Biochemist: The site on this Desulfovermiculus protein, which contains a nucleotidyltransferase domain, puts greasy helix and strand surfaces right beside acidic side chains. How does an 88-residue minibinder cover the one while satisfying the other?

The target sequence is MPIPDQDMEKYRETARKRREAAEFQRLQRLDQAWKVARQAAQILCDEFQAREVAVFGSLVHPELFHLRSDIDLAVWGLEQGLYLQAVARVTSLDSDISVDLIAVEEASPSLREHIEDEAVHI

The starting binder is MSEEEEEEEIELLFRRVLKKLLRKFYRAVENGDTGKAEKTYDQIKRIFKSYKSELAKKLLEEFEKGDIDDWEEMKEVVEEELEILDKQ

Modelled complex:
């Protein structure tokens, strides 16, 4: 059974509107993720005495950032005994966007190289 | 806050954070996302280094029985860890 031209046009318009809405939501989440990342960096440096913080992963590749993406944060100079409290603190900043906190000094060689290749210091 | 209340709060944080990371690791392995699985594995090991308690020691001993290069074995280790944490 052929689909009438009028029904196909309505289907295409609905699909376009869904794509536009999804893109708007994605860009809103990306903007919020950067705000959370900067908040986390401030906390890590001010409250946990971290030397340096950077973002990496999908946040620095915005075309790969989607509605379920996490914030990938790299941190240098965070005392090993403070990692648990630091993770708990930064993951509580936003109920919808999770933060993955990587202590670079103890990261695997491959992860450390990946971070160093693309990280944006904040 | 008393020292006893601080210790209880830290253990609650440890349990909550570790459960979240273990579930994330499990899902990464299920989805075949090896990059996320390796990253999360490192995070889990660092949590164990950050908190010293009898609970953390027992959980670390069970966790170290797994081999990260054998993802199916690691999934079984994670399930056991989660069962221990859920018996709270």
């Amino acid at each position: 059974m052929p689909i009438p031209d009028q029904d196909m046009e309505k289907y295409r318009e609905t699909a376009r509107k869904r794509r536009e809405a999804a893109e708007f939501q994605r860009l809103q989440r990306l903007d919020q993720a950067w705000k959370v990342a900067r908040q986390a960096a401030q906390i890590l440096c001010d409250e946990f005495q971290a030397r340096e913080v950077a973002v990496f992963g999908s946040l620095v590749h915005p075309e790969l950032f989607h509605l379920r993406s996490d914030i990938d944060l790299a941190v240098w100079g965070l005392e090993q005994g403070l990692y648990l409290q630091a993770v708990a603190r930064v993951t509580s900043l936003d109920s919808d966007i999770s933060v993955d906190l990587i202590a670079v000094e103890e990261a695997s060689p491959s992860l450390r190289e990946h971070i160093e290749d693309e990280a944006v210091h904040i | 806050m008393s020292e006893e209340e601080e210790e209880e709060e830290i253990e609650l944080l440890f349990r909550r954070v570790l459960k979240k990371l273990l579930r994330k690791f499990y899902r990464a392995v299920e989805n075949g996302d090896t990059g996320k699985a390796e990253k999360t594995y490192d995070q889990i090991k660092r949590i164990f280094k950050s908190y010293k308690s009898e609970l953390a020691k027992k959980l670390l001993e069970e966790f170290e029985k797994g081999d990260i290069d054998d993802w199916e074995e690691m999934k079984e280790v994670v399930e056991e860890e989660l069962e221990i944490l859920d018996k709270q």

Structural biologist: It uses its first two helices, offering mostly hydrophobic residues to the target's L84 and A88, and lysines to its D70, D72 and D100. All structures and binding effects here are model predictions, not experimental findings. Each variant is compared with the reference, the best design so far.

Biochemist: The binder's F14 rests on the target's L84, and its K49 on Q80. Is F14→E with K49→N predicted to improve on the reference?

Structural biologist: No, it is a large step backward, and the model cannot place the binder with confidence. A carboxylate beside a leucine is plausibly costly, but either edit could contribute.

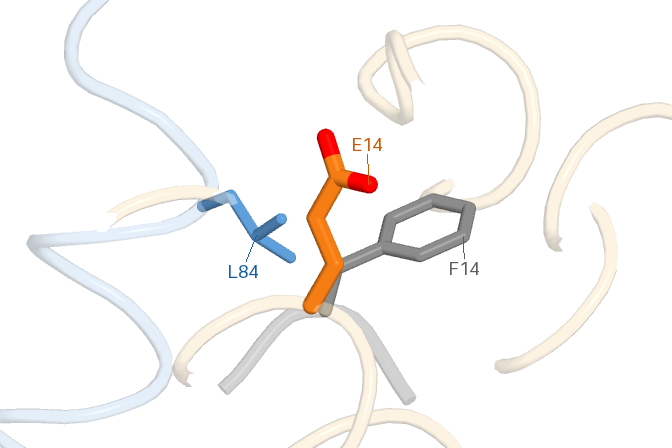
F14→E near the target's L84, with the old side chain gray, the new one orange and target residues blue. In every panel, a dashed line is a polar contact in that particular model; the description keeps to bonds found in a majority of the models.

Biochemist: The binder's L13 touches the target's A88, while its R46 lies against Y83 and A103 and forms a salt bridge with E106. Is L13→A with R46→K deleterious to predicted binding?

Structural biologist: Yes. The alanine only grazes L84 and A88, and the lysine touches Y83 and E106 without the salt bridge or the A103 contact. Neighboring contacts with the target's Q80 and G81 also go. Both shorter side chains probably leave surface uncovered.

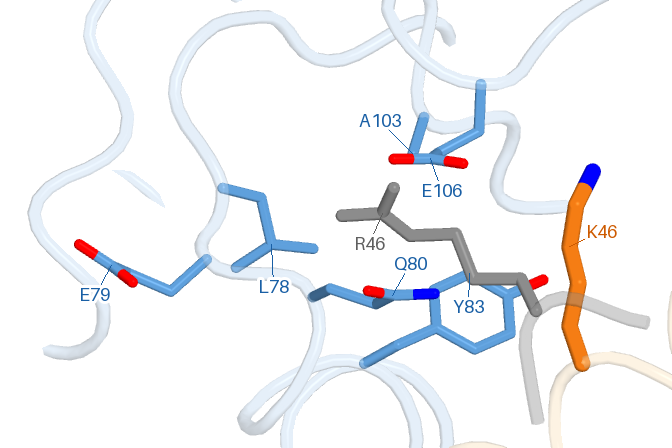
R46→K beside the target's Y83, A103 and E106.

Biochemist: The binder's S50 hydrogen-bonds to the target backbone at Q80, G81, Y83 and L84, and nestles against the last two. Does S50→G sacrifice binding strength?

Structural biologist: Yes, a great deal of predicted strength. Glycine scarcely reaches Q80 and G81. The hydroxyl seems to anchor the binder at the start of a target helix, where backbone groups need partners.

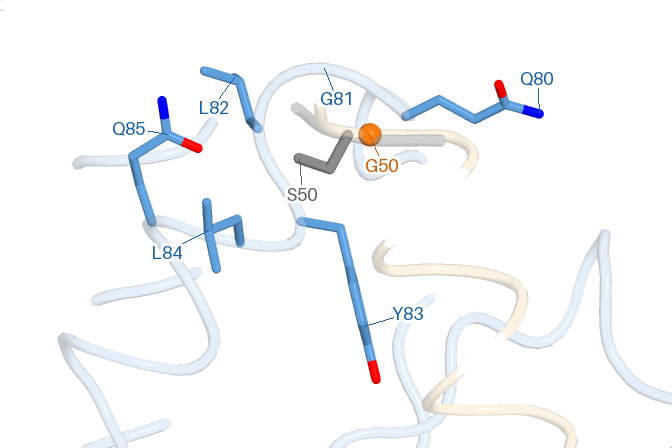
S50→G beside the target's Q80 to Q85.

Biochemist: Would S50→V, replacing that same hydrogen-bonding serine, be preferred over the reference?

Structural biologist: No, the reference is predicted to bind better, though by less than over glycine. Valine touches only Y83, and the binder's F14, K24 and Q43 each lose a contact. Bulk apparently makes up for only part of what the hydroxyl supplies.

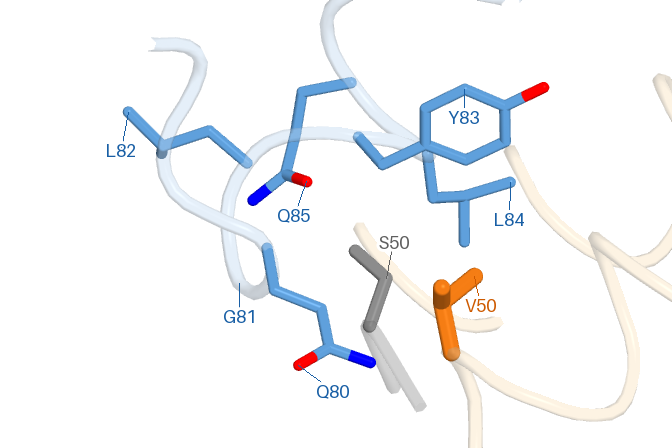
S50→V beside the target's Q80 to Q85.

Biochemist: The binder's V17 sits on the target's L84 and A88, and its K36 brushes D70. Does V17→L with K36→N weaken or strengthen the modelled grip?

Structural biologist: It weakens it. Leucine keeps L84 but trades A88 for V87, and asparagine has no stable partner. The cause could be a poorer fit, the loss of a positive charge near an aspartate, or both.

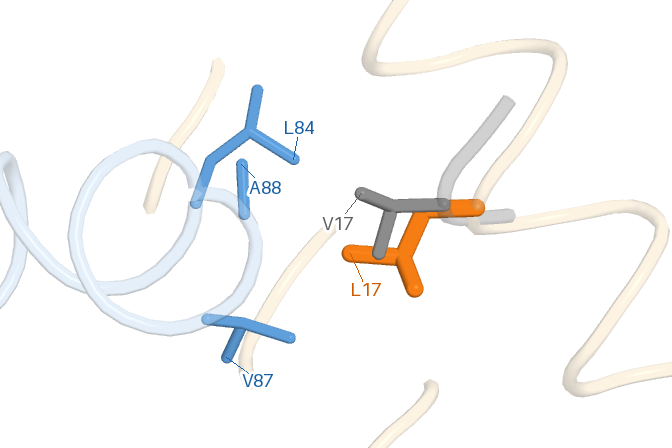
V17→L against the target's L84, V87 and A88.

Biochemist: The binder's Q43, in its second helix, lies on the target's I102. Is Q43→M predicted to be an improvement?

Structural biologist: Yes, and it becomes the reference. Methionine lies across both D100 and I102, although the binder's F14 eases away from L84. A flexible, nonpolar chain probably covers this strand better than an amide does.

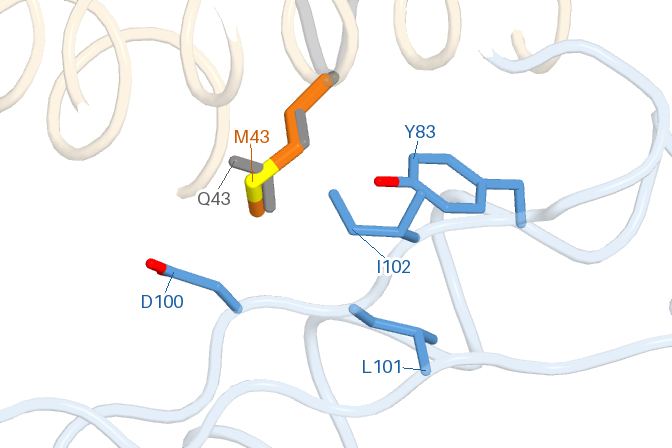
Q43→M over the target's Y83, D100, L101 and I102.

Biochemist: The binder's G35 has no stable target contact. Its R46 touches Y83 and A103, pairs with E106 and here hydrogen-bonds to the L78 backbone. Is G35→F with R46→Q deleterious?

Structural biologist: No, it is predicted to be advantageous, and both edits join M43 in the reference. Phenylalanine reaches the target's L111 and H114. Glutamine gives up the salt bridge and the L78 bond but keeps the packing and bonds to the A103 backbone, while the binder's D42 gains a hydrogen bond to S108. Either the added hydrophobic cover or the new hydrogen bonds could explain the gain.

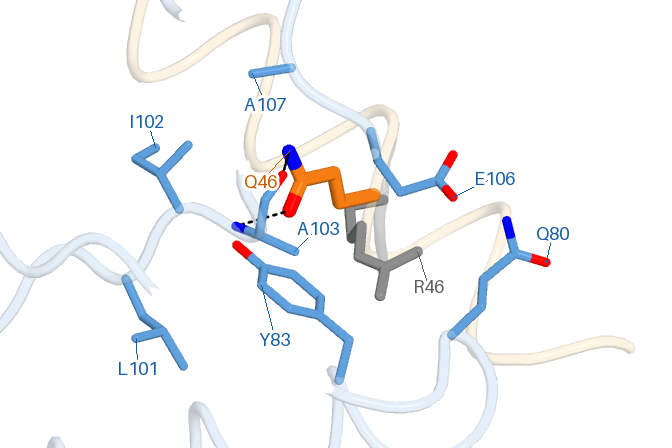
R46→Q among the target's Y83, I102, A103 and E106.

Biochemist: The binder's D42 bonds to the side chain and backbone of the target's S108 and touches L111. Its Y51, in a loop, rests on L84. Does D42→E with Y51→L sacrifice strength?

Structural biologist: Yes, predicted strength falls. Glutamate keeps L111 but loses both S108 bonds, perhaps because it is too long, and leucine fails to hold L84. The binder's K24 gains a bond to S98, but its K49 loses a salt bridge with E106 and its S50 loses packing on Y83.

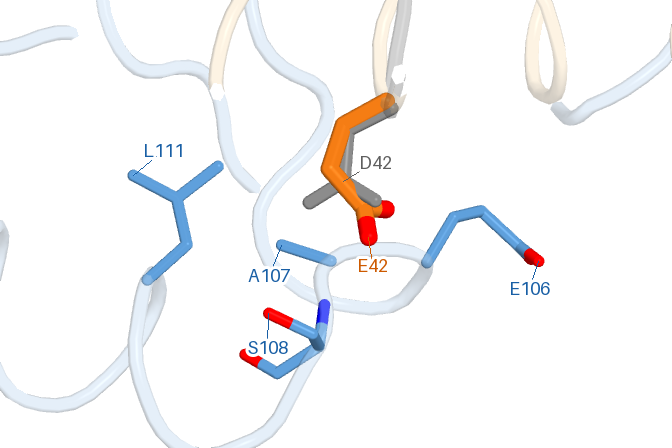
D42→E near the target's S108 and L111.

Biochemist: The binder's I47 contacts the target's Y83 and L84, while K65, in its third helix, has no steady partner on the target. Would I47→V with K65→N be preferred?

Structural biologist: No, the reference binds better in the model. Valine retains Y83 but falls short of L84, and N65 stays out of contact. The missing carbon is the likelier cause, though an effect on the third helix is possible.

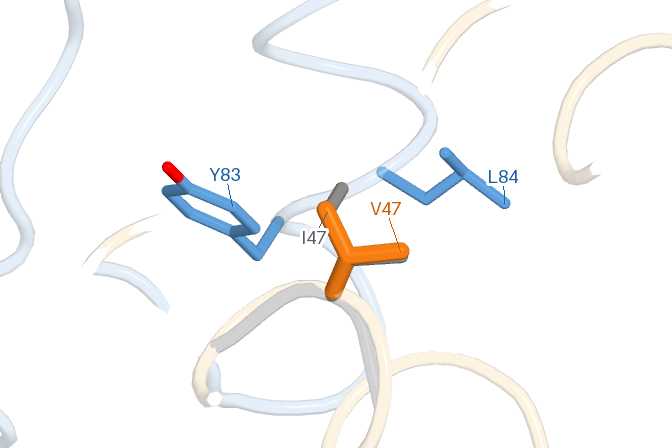
I47→V beside the target's Y83 and L84.

Biochemist: Does D42→N, at the binder aspartate that holds the target's S108 and touches L111, weaken or strengthen the grip?

Structural biologist: Neither; the predicted grip is essentially unchanged, and the reference keeps aspartate. Asparagine preserves those contacts, while the binder's E38 picks up a bond to S110 and its K39 packs closer to D72. Length and hydrogen bonding seem to matter more here than charge.

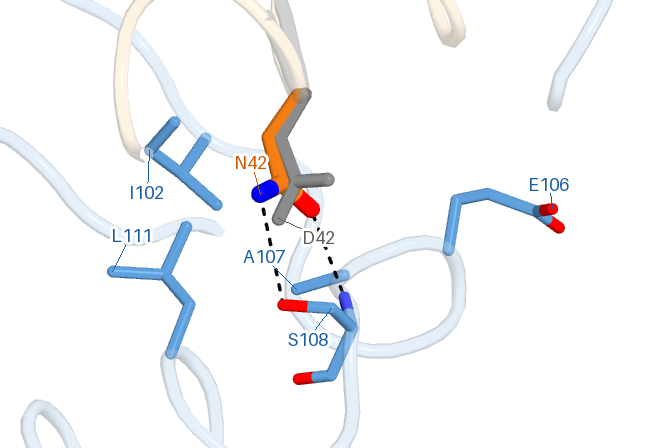
D42→N near the target's S108 and L111.

Biochemist: The binder's Y51 leans on the target's L84, and its terminal Q88 makes no lasting contact. Is Y51→S with Q88→N a predicted improvement?

Structural biologist: No, a step backward. Neither new residue engages the target. As with leucine at 51, the L84 contact disappears, which suggests the ring's reach is useful, although neither variant tests it alone.

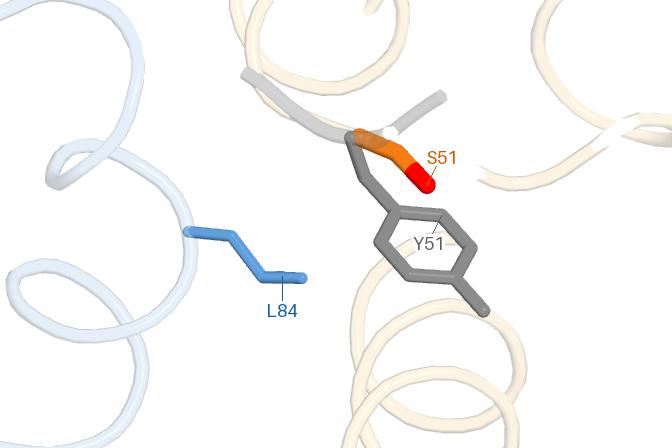
Y51→S near the target's L84.

Biochemist: The binder's M43 covers the target's D100 and I102. Is M43→K deleterious to binding?

Structural biologist: Yes, severely so in the prediction. Lysine touches both residues and even forms a salt bridge with D100, but the binder's K39 loses its packing there. The new charge may crowd K39 and be costly to bury beside I102. An extra salt bridge need not be a net gain.

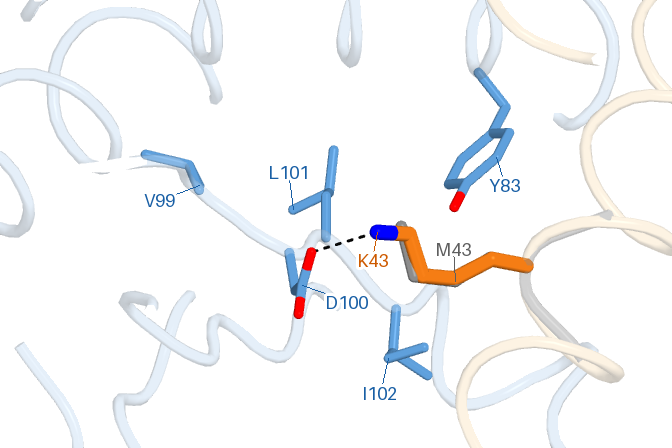
M43→K over the target's Y83, D100 and I102.

Biochemist: In the present reference, the binder's F14 only skims the target's L84. Does F14→I sacrifice strength?

Structural biologist: Yes, the predicted loss is large. Isoleucine actually packs against L84, but the binder loses Y51's contact with that leucine and a D42 bond to S108. The local contacts don't explain so large a drop. Perhaps the ring supports the arrangement of the binder's helices, which would also fit the variant carrying glutamate here.

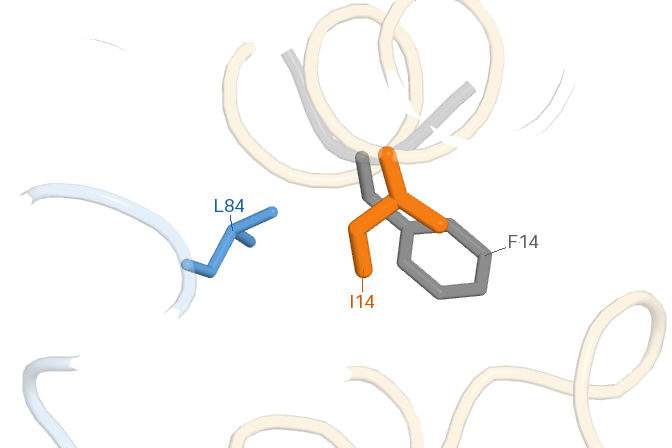
F14→I near the target's L84.

Biochemist: The binder's E38 has no persistent target contact in the reference. Would E38→K be preferred?

Structural biologist: No; neither is predicted to bind better, so glutamate stays. Lysine finds no partner either, which is probably why reversing the charge matters so little.

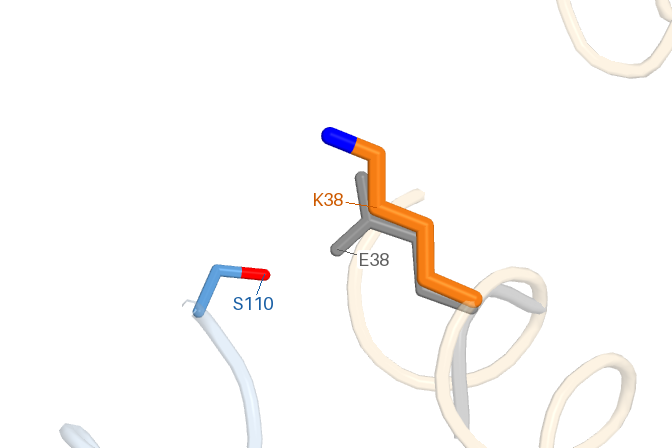
E38→K near the target's S110.

Biochemist: Does M43→H, replacing the binder methionine on the target's D100 and I102, weaken or strengthen the grip?

Structural biologist: It weakens the computed grip greatly. Histidine touches both, but the binder's K39 no longer packs on either. A rigid, polar ring probably shares this space poorly. Lysine at 43 disturbs K39 too, suggesting that the two positions must fit together.

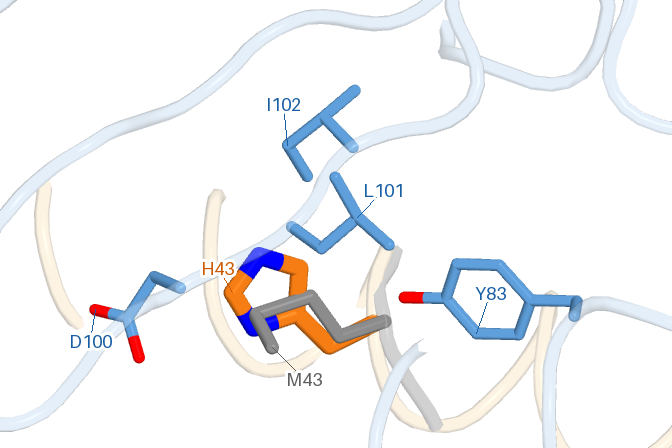
M43→H over the target's Y83, D100 and I102.

Biochemist: The binder's K24 forms salt bridges with the target's D70 and D100. Its Q46 touches Y83, A103 and E106 and bonds to the A103 backbone. Is K24→H with Q46→W a predicted improvement?

Structural biologist: No, it is a setback. Histidine loses both bridges and just grazes S98. Tryptophan spreads onto I102 and A107 but lacks the backbone bond, and the binder's D42 loses its hold on S108 and L111. The wider footprint apparently fails to repay those losses, though the edits can't be separated.

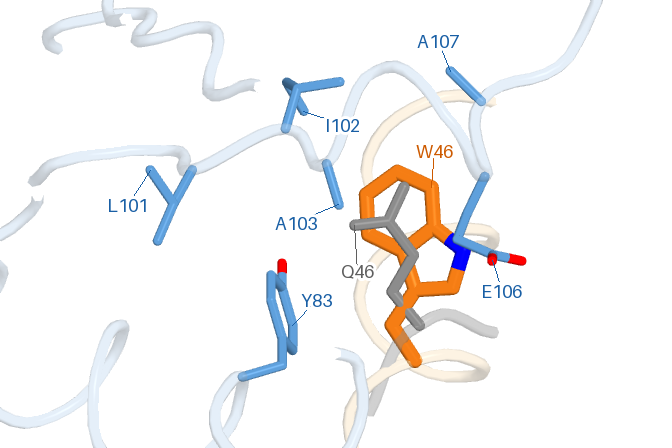
Q46→W among the target's Y83, I102, A103, E106 and A107.

Biochemist: The binder's K49 touches the target's Q80 and pairs with E106. Its S50 touches Y83 and bonds to the backbone of Q80, Y83 and L84. Is K49→R with S50→A deleterious?

Structural biologist: Yes, predicted binding suffers. Arginine reproduces lysine's contacts, whereas alanine keeps only Y83. The binder's Y51 also slips off L84, though its D42 packs closer to S108. Given the glycine and valine results, the missing hydroxyl is the likeliest cause.

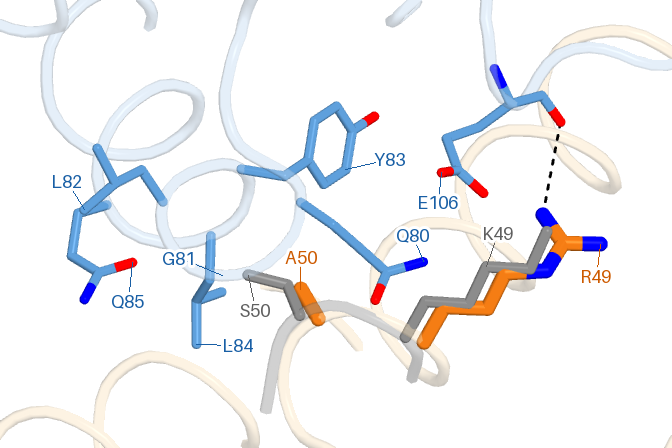
S50→A and K49→R beside the target's Q80, Y83, L84 and E106.

Biochemist: Which design is best overall?

Structural biologist: The one carrying G35→F, Q43→M and R46→Q. It is predicted to bind far better than the starting design, with a confidently modelled interface.

Its sequence is MSEEEEEEEIELLFRRVLKKLLRKFYRAVENGDTFKAEKTYDMIKQIFKSYKSELAKKLLEEFEKGDIDDWEEMKEVVEEELEILDKQ

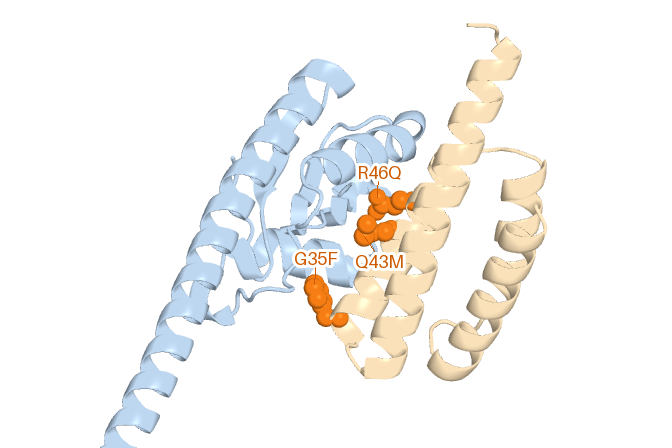
The final complex, with the target pale blue, the binder pale orange and the side chains that differ from the start as orange spheres.

Biochemist: What does this target want from a binder?

Structural biologist: The predictions favor hydrophobic cover on the target's Y83, L84 and A88, supplied by the binder's L13, V17, I47 and Y51, with F14 retained despite its slight contact. They favor a flexible, nonpolar residue at binder position 43 over I102, and lysines at 24, 36 and 39 facing the target's aspartates. The binder's F35, on L111 and H114, and Q46, at the A103 backbone, are favored as a pair.

The preferred polar contacts are specific: serine at binder position 50 for the backbone around Q80 to L84, aspartate or asparagine at 42 for S108, and a positive residue at 49 near E106. The predictions argue against removing the hydroxyl at 50, replacing the ring at 14, or putting lysine or histidine at 43. Less firmly, since those edits come in pairs, they also disfavor shrinking the side chains around L84.